# Reading a nanobody interface with a Mycoplasmatota N-acetyltransferase

The target is an N-acetyltransferase from Mycoplasmatota, possibly a single domain of it: MTDIIKTGNMFHIDSNDKTVAKITYFFEKDDVIVIDHTIVSPELRGQSIAKKLLNTVVEFARENNFKIIPVCSYAVAKLENNDEYSDILYQN

The starting binder is a 116-residue nanobody: EVQLQASGGGLVQAGGSLRLSCAASRSISGLDFMGWYRQAPGKQRELVASINSDGRTYYPDSVKGRFAISRDNAENTVYLQMNSLKPEDTAVYYCNTKDDNVEDFWGQGTQVTVSS

Predicted complex (target, then binder):
Amino acid sequence: MTDIIKTGNMFHIDSNDKTVAKITYFFEKDDVIVIDHTIVSPELRGQSIAKKLLNTVVEFARENNFKIIPVCSYAVAKLENNDEYSDILYQN
Amino acid sequence: EVQLQASGGGLVQAGGSLRLSCAASRSISGLDFMGWYRQAPGKQRELVASINSDGRTYYPDSVKGRFAISRDNAENTVYLQMNSLKPEDTAVYYCNTKDDNVEDFWGQGTQVTVSS
């Protein structure tokens, strides 16, 4: 069982009081967020943790009518040029 | 673990230019992300430039066209060229990479002050 917790502009997973995976963002504009980090510790790899974190940010953006600018390589690879996310990808 | 040291800040008049340097403790050729952030008093830290391992760059609208990031893998250094500086650019500037581990390492920043 993996609990994703939000602290400020970070969605993260903790184990033994340490953050072991996270995705972070910041606002470029009031309704535009930039995903700048997606990090998963090696012990969690192979469990789709980065995908779960990204999906959480995507849901957050949809719920709040935010657009996303993907900057980190994982977010770029999954969101750009993907019609599934055309509703929340920032254009220009 | 990569240790980063930012330098090159200072006092400059509006319309002027500065070039910031970020020296890394080891080779940066394998790092996927190198970014410059800034934090003004009372504001959250914001990304102002980044460059990925494939050379892709990002700039927010507030600095686009004025700031340019580059990396020199042979010197293990990332640069931020800041042109047409405005008083709103006044902040402490930090460089960062995320590719080594989950913990953020921010290091010391360098103060940039732009007078009107």

The site centers on target strands that include K22, F26, E28 and D36 through V40, flanked by V71 in a loop and by helical residues such as S73 and Y74. Numbering is sequential along each chain, not by an antibody scheme.

Every structure and binding effect here is computed, not measured. Each variant is built on and compared with the best design so far, the incumbent.

## G30->S + K98->R

The starting nanobody has no reliable pose, so neither old residue has assignable contacts. What follows from serine in CDR1 and arginine in CDR3?

Prediction: Binding is improved, and this variant becomes the incumbent. Binder R98 hydrogen-bonds to target H37 and the D36 backbone, and rests against H37 and I39. S30 makes no consistent contact. Arginine's branched polar tip may help, but the pair shares the credit.

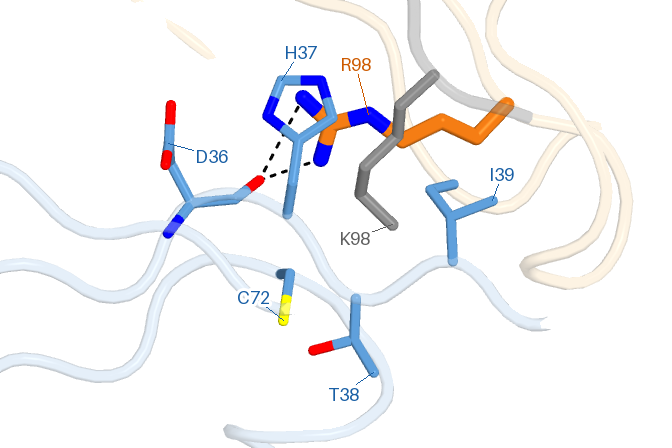
K98->R near target D36, H37 and I39, with the old side chain gray, the new one orange and target residues blue. Each close-up shows one of several predicted models, with close polar atoms joined by dashes; only those that persist from model to model count as bonds in the text.

## N96->F + N101->I

In CDR3, N96 grazes target H37, while N101 hydrogen-bonds to target S73 and pairs backbones with V40. Can both turn hydrophobic?

Prediction: Binding is greatly reduced, with no dependable pose. Isoleucine cannot make a side-chain hydrogen bond and phenylalanine may crowd H37; either could be responsible.

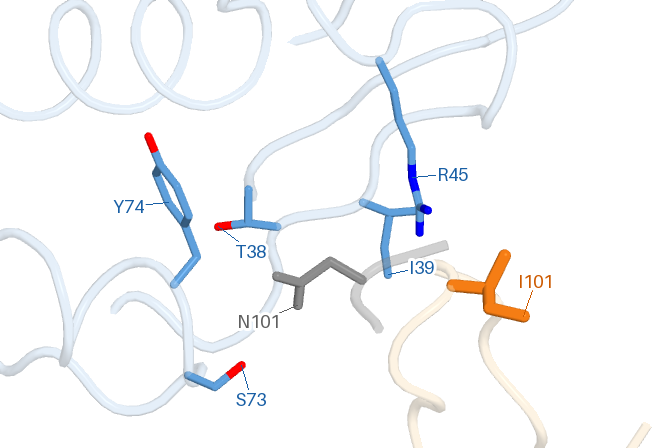
N101->I laid onto the earlier pose, near target T38, S73 and Y74.

## D100->F

Binder D100, in CDR3, forms a salt bridge with target R45. What happens with an aromatic ring there?

Prediction: The variant is expected to be a weaker binder, and its placement is uncertain. This incumbent may depend on the salt bridge.

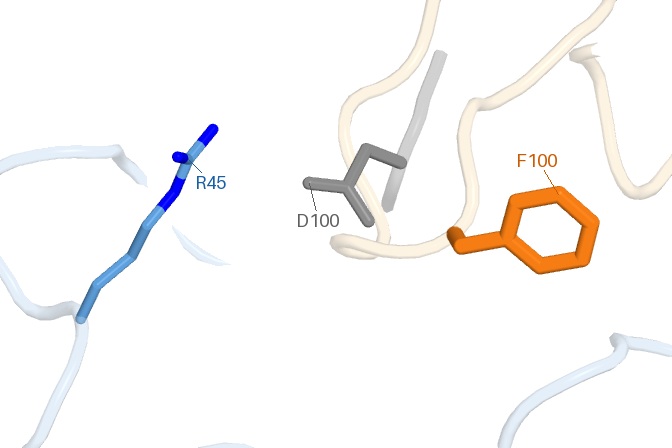
D100->F beside target R45.

## R98->L

Binder R98 hydrogen-bonds to target D36 and H37 and lies against H37 and I39. Will leucine do?

Prediction: Affinity is much lower, and no clear pose emerges. Leucine offers no side-chain hydrogen bonds, and its branched bulk may fit poorly here.

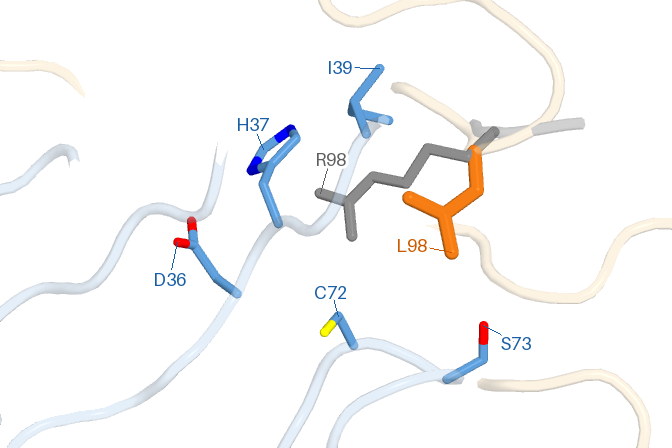
R98->L laid onto the earlier pose, near target D36, H37 and I39.

## D100->E + D104->Q

Binder D100 pairs with target R45; D104, also in CDR3, hydrogen-bonds to target H37 and contacts I39. What if both lengthen and one loses its charge?

Prediction: The calculation strongly disfavors the pair and finds no trustworthy pose. Altered reach or lost charge could explain it.

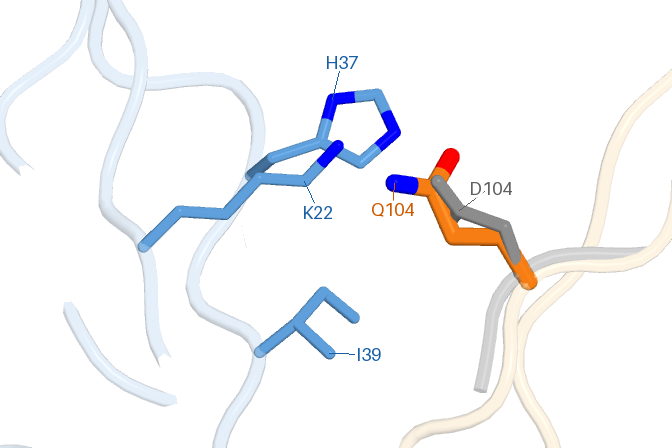
D104->Q laid onto the earlier pose, near target K22, H37 and I39.

## N52->L

In CDR2, N52 only brushes target V71 and V76. How does a nonpolar side chain of similar size fare?

Prediction: Leucine strengthens binding and is carried forward. It packs against target S73, plausibly suiting this valine-flanked patch better than an amide. Other contacts shift: binder P60 replaces D61 against target E28, binder V102 moves from target P42 to T19 and V20, and binder N101 loses its backbone bond to V40.

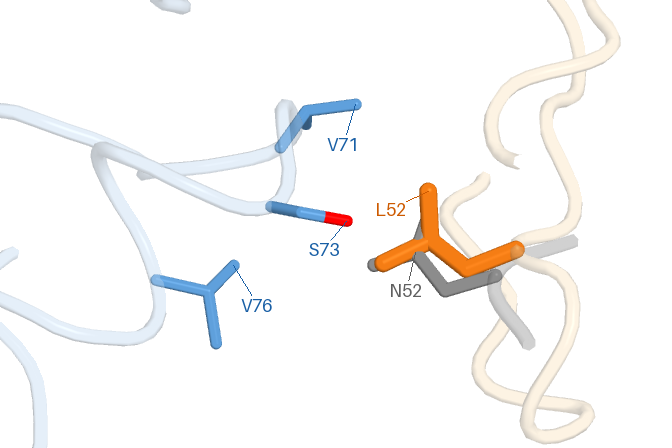
N52->L near target V71, S73 and V76.

## D100->E

Binder D100 now merely skims target V40, P42 and R45. Does a longer acid help?

Prediction: Affinity is lower, so the incumbent stays. E100 finds no lasting contact, suggesting that extra reach alone does not secure a partner.

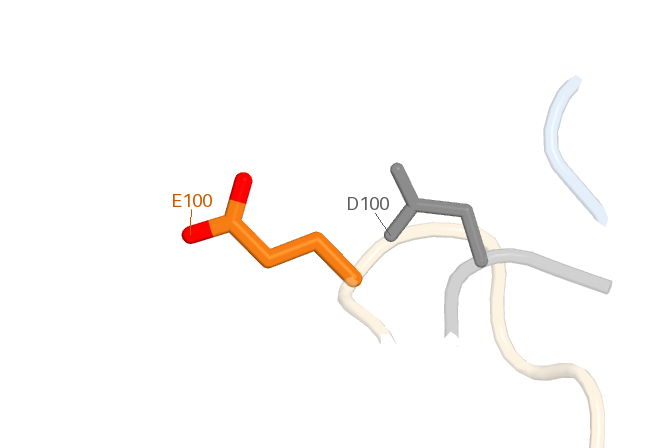
D100->E, with the old binder laid onto the new pose and no target residue close enough to draw.

## E103->G

E103, in CDR3, has no persistent target contact. Is its side chain dispensable?

Prediction: Binding is reduced. G103 is no more engaged, and binder D32, P60 and V102 lose contacts with target S73, E28 and T19, respectively. The effect seems indirect, perhaps through loop shape.

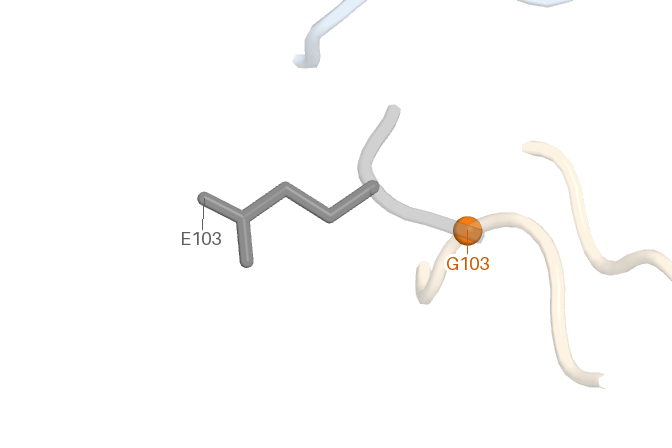
E103->G, with the old binder laid onto the new pose and no target residue near enough to show.

## R98->A

Binder R98 now hydrogen-bonds to the target T38 backbone and leans on I39. What does trimming it to a methyl group do?

Prediction: The calculation favors alanine, giving a new incumbent. A98 lightly touches target H37 and I39, and binder V102 leaves target K22 and S41. These contacts do not explain the gain. Alanine may let the loop settle where leucine could not, though leucine was tried in an earlier background.

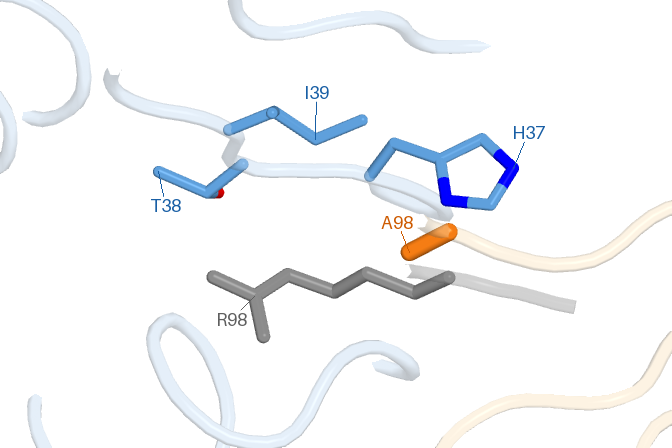
R98->A beside target H37, T38 and I39.

## D32->A + S50->F

D32 in CDR1 hydrogen-bonds to target S73, and S50 in CDR2 just reaches target V71. Can packing substitute for polarity?

Prediction: This is expected to be a far weaker binder, without a settled pose. The missing hydrogen bond, crowding by the ring, or both may be the cause.

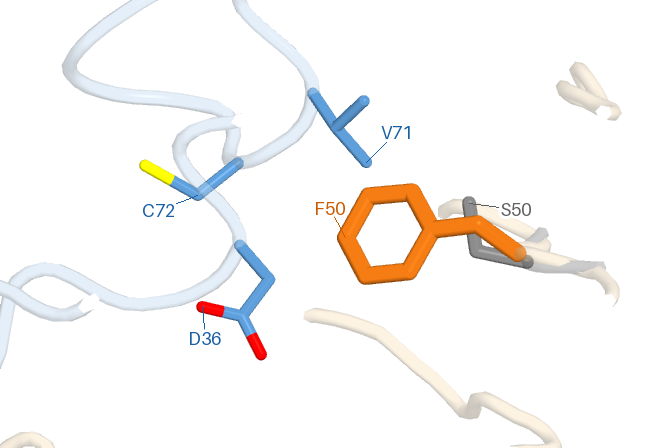
S50->F laid onto the earlier pose, near target D36, V71 and C72.

## D100->F + E103->G

Binder D100 grazes target S41, P42 and R45, and E103 grazes target K22. Each substitution was disfavored alone in an earlier incumbent. What about together, now?

Prediction: Binding is improved, and both are kept. F100 nestles among target T38, V40, A50 and Y74 and pairs backbones with V40. G103 brushes target I39, and binder D104 gains packing there. The ring appears to fill a largely hydrophobic pocket, perhaps made accessible by glycine or by the earlier L52 and A98.

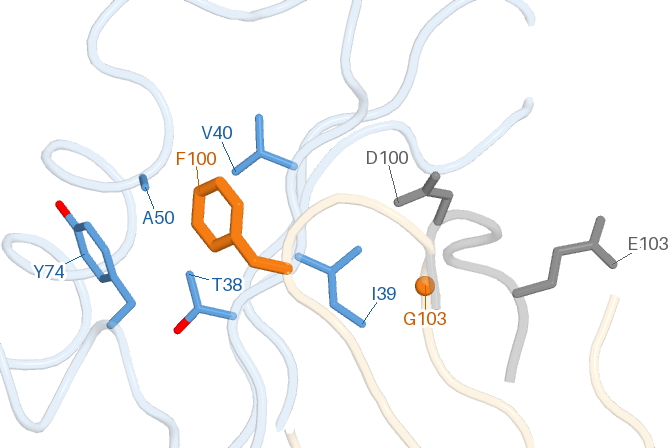
D100->F + E103->G, with the old binder laid onto the new pose, near target T38, V40, A50 and Y74.

## G103->E + D104->E

Binder G103 lightly contacts target I39; D104 packs there and forms a salt bridge with target K22. How do two glutamates compare?

Prediction: Affinity falls steeply. Yet E104 keeps both interactions and adds a hydrogen bond to target H37, E103 still brushes I39, and binder L52 gains packing on S73. The contacts leave the drop unexplained; loop strain is one possibility.

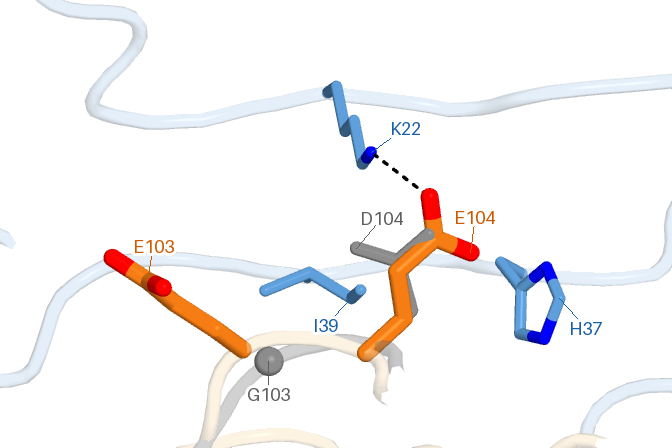
G103->E + D104->E near target K22, H37 and I39.

## Y58->L

Y58, in CDR2, hydrogen-bonds to target E28 and covers V34, I69 and V71. Is a hydrophobic side chain enough?

Prediction: Leucine sharply weakens binding, leaving no reliable pose. It lacks both the broad ring and the hydroxyl, which probably work together here.

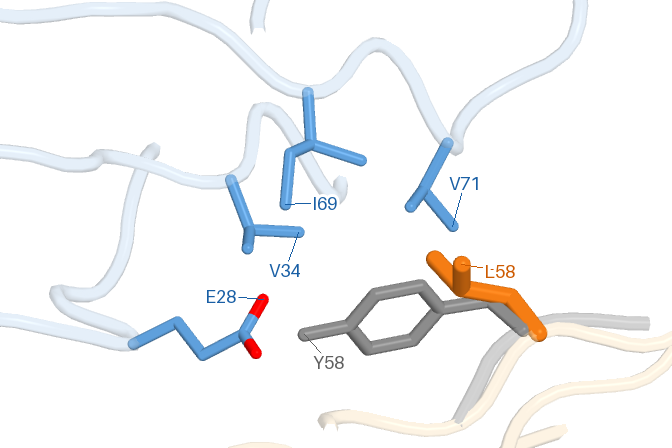
Y58->L laid onto the earlier pose, near target E28, V34, I69 and V71.

## L52->F

Binder L52 is now only loosely in touch with target V71 and S73. What would a larger side chain do?

Prediction: Binding is reduced. F52 packs against target V71 and C72, but binder R56 trades its V76 packing and E80 salt bridge for a hydrogen bond to the V71 backbone. Framework contacts around target F26 also shift. The ring may displace more useful interactions than it supplies.

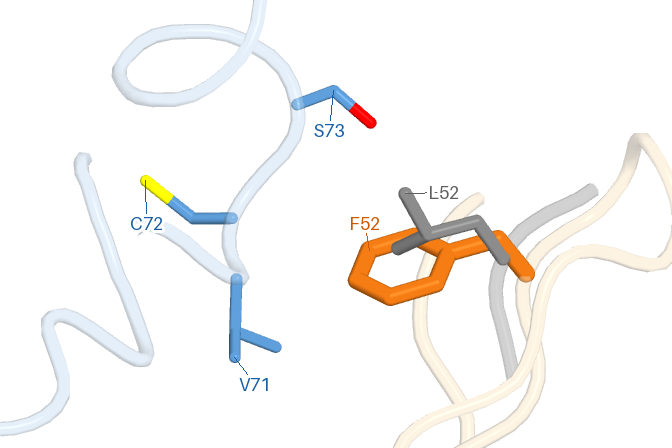
L52->F near target V71, C72 and S73.

## F100->M

Binder F100 contacts target T38, V40, A50 and Y74, with a backbone bond to V40. Must this residue be aromatic?

Prediction: Binding is essentially unchanged, and the incumbent keeps F100. Methionine retains the backbone bond and packing on T38 and Y74, while binder L52 gains contact with target S73 and N101 hydrogen-bonds to target R45. A flexible hydrophobic side chain apparently serves too.

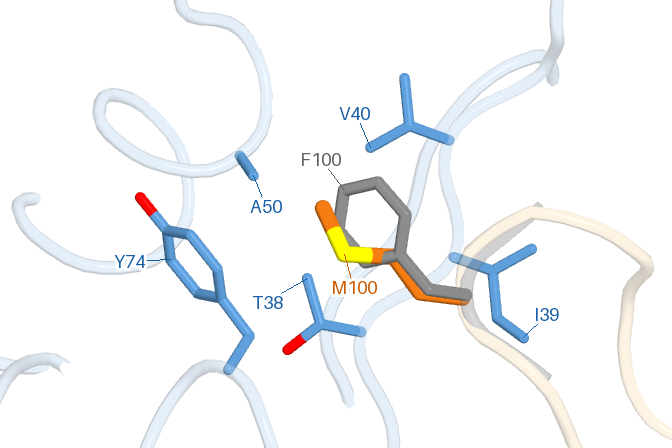
F100->M among target T38, V40, A50 and Y74.

## F100->Y + D104->N

Binder F100 occupies the pocket by target Y74, and D104 pairs with target K22 while touching I39. What do an added hydroxyl and a neutralized acid bring?

Prediction: The pair is heavily disfavored. Y100 keeps only packing on V40, and N104 only packing on I39; contacts around target F26 and H37 rearrange. The hydroxyl may not suit the pocket, but the lost salt bridge could matter as much.

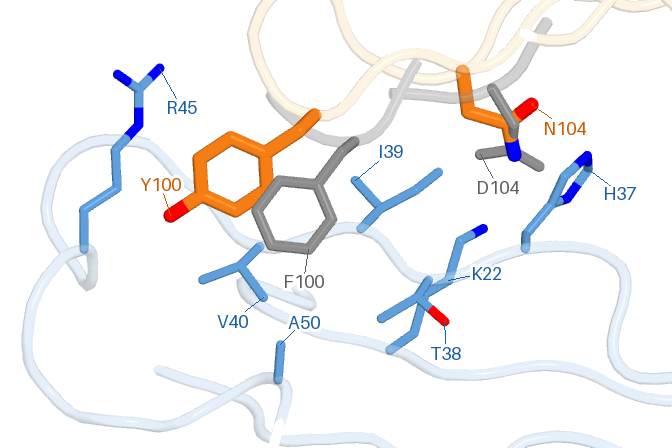
F100->Y + D104->N near target K22, I39, V40 and A50.

## Y58->R

Binder Y58 spans target V34, I69 and V71 and hydrogen-bonds to E28. What if it offers that acid a positive charge?

Prediction: Affinity is lower. R58 forms the salt bridge but packs only against I69, and binder D61 loses its interactions with target E28 and K29. The charge pair seemingly cannot repay these losses.

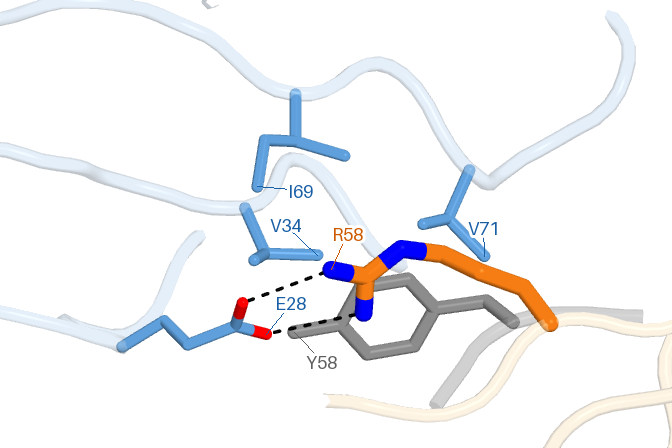
Y58->R near target E28, V34, I69 and V71.

## R56->G + Y58->R

In CDR2, R56 rests on target V76 and pairs with E80, while Y58 links target E28 to the V34, I69 and V71 patch. What if the arginine moves two positions along?

Prediction: Binding is greatly reduced. R58 again engages E28 and I69, G56 holds no contact, and binder P60 and D61 lose contacts at target E28 and K29. The decline exceeds that of Y58->R alone, suggesting that R56 contributes.

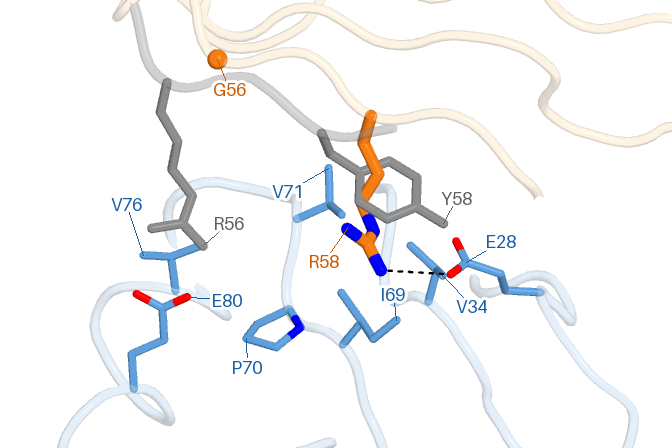
R56->G + Y58->R near target E28, I69, V76 and E80.

## Y58->S

Binder Y58 presents a hydroxyl to target E28 and a ring to V34, I69 and V71. Can a hydroxyl alone suffice?

Prediction: A much weaker binder is expected. S58 scarcely reaches V71, and binder L47 replaces Y37 against target F26. Serine is probably too short for either of tyrosine's jobs.

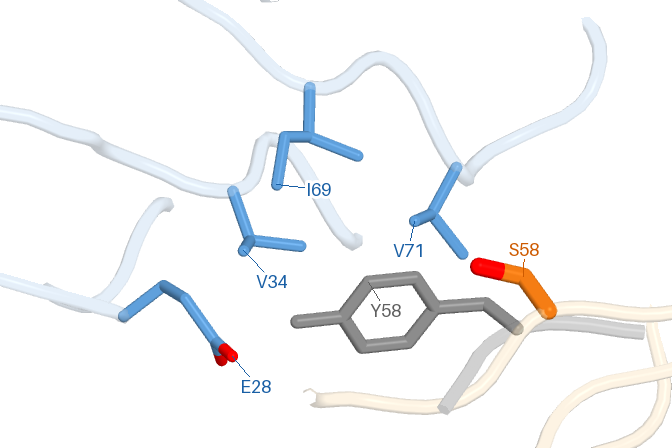
Y58->S near target E28, V34, I69 and V71.

## What this target wants

The best design carries G30->S + N52->L + K98->A + D100->F + E103->G: EVQLQASGGGLVQAGGSLRLSCAASRSISSLDFMGWYRQAPGKQRELVASILSDGRTYYPDSVKGRFAISRDNAENTVYLQMNSLKPEDTAVYYCNTADFNVGDFWGQGTQVTVSS

It is predicted to bind far better than the start, with a confidently modelled interface.

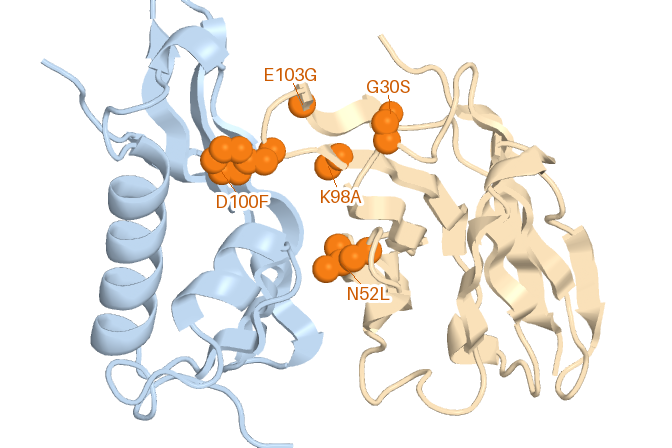
The final complex, with the target pale blue, the binder pale orange and side chains that differ from the start as orange spheres.

In CDR2, the predictions favor tyrosine at 58, covering target V34, I69 and V71 while hydrogen-bonding to E28; leucine, arginine and serine all fall short. They also favor R56 against target V76 and E80, and leucine over asparagine or phenylalanine at 52.

In CDR3, they favor alanine at 98 beside target H37, and phenylalanine or methionine at 100, packing on target T38 and Y74 and pairing backbones with V40. That preference appears in a design carrying L52, A98 and G103. Aspartate at 104, facing target K22 and I39, seems worth keeping, although it is changed only in pairs.

Supporting contacts join binder D32 to target S73, binder F33 and N96 to target H37, binder Y37 and R45 to target F26, and binder P60 and D61 to the target strand at E28 and K29.

The predictions argue against leucine at 98, against losing the ring at 58, and against added bulk that unseats neighboring contacts. They also caution that a new salt bridge need not be a gain, and that a substitution's value can change with the residues around it.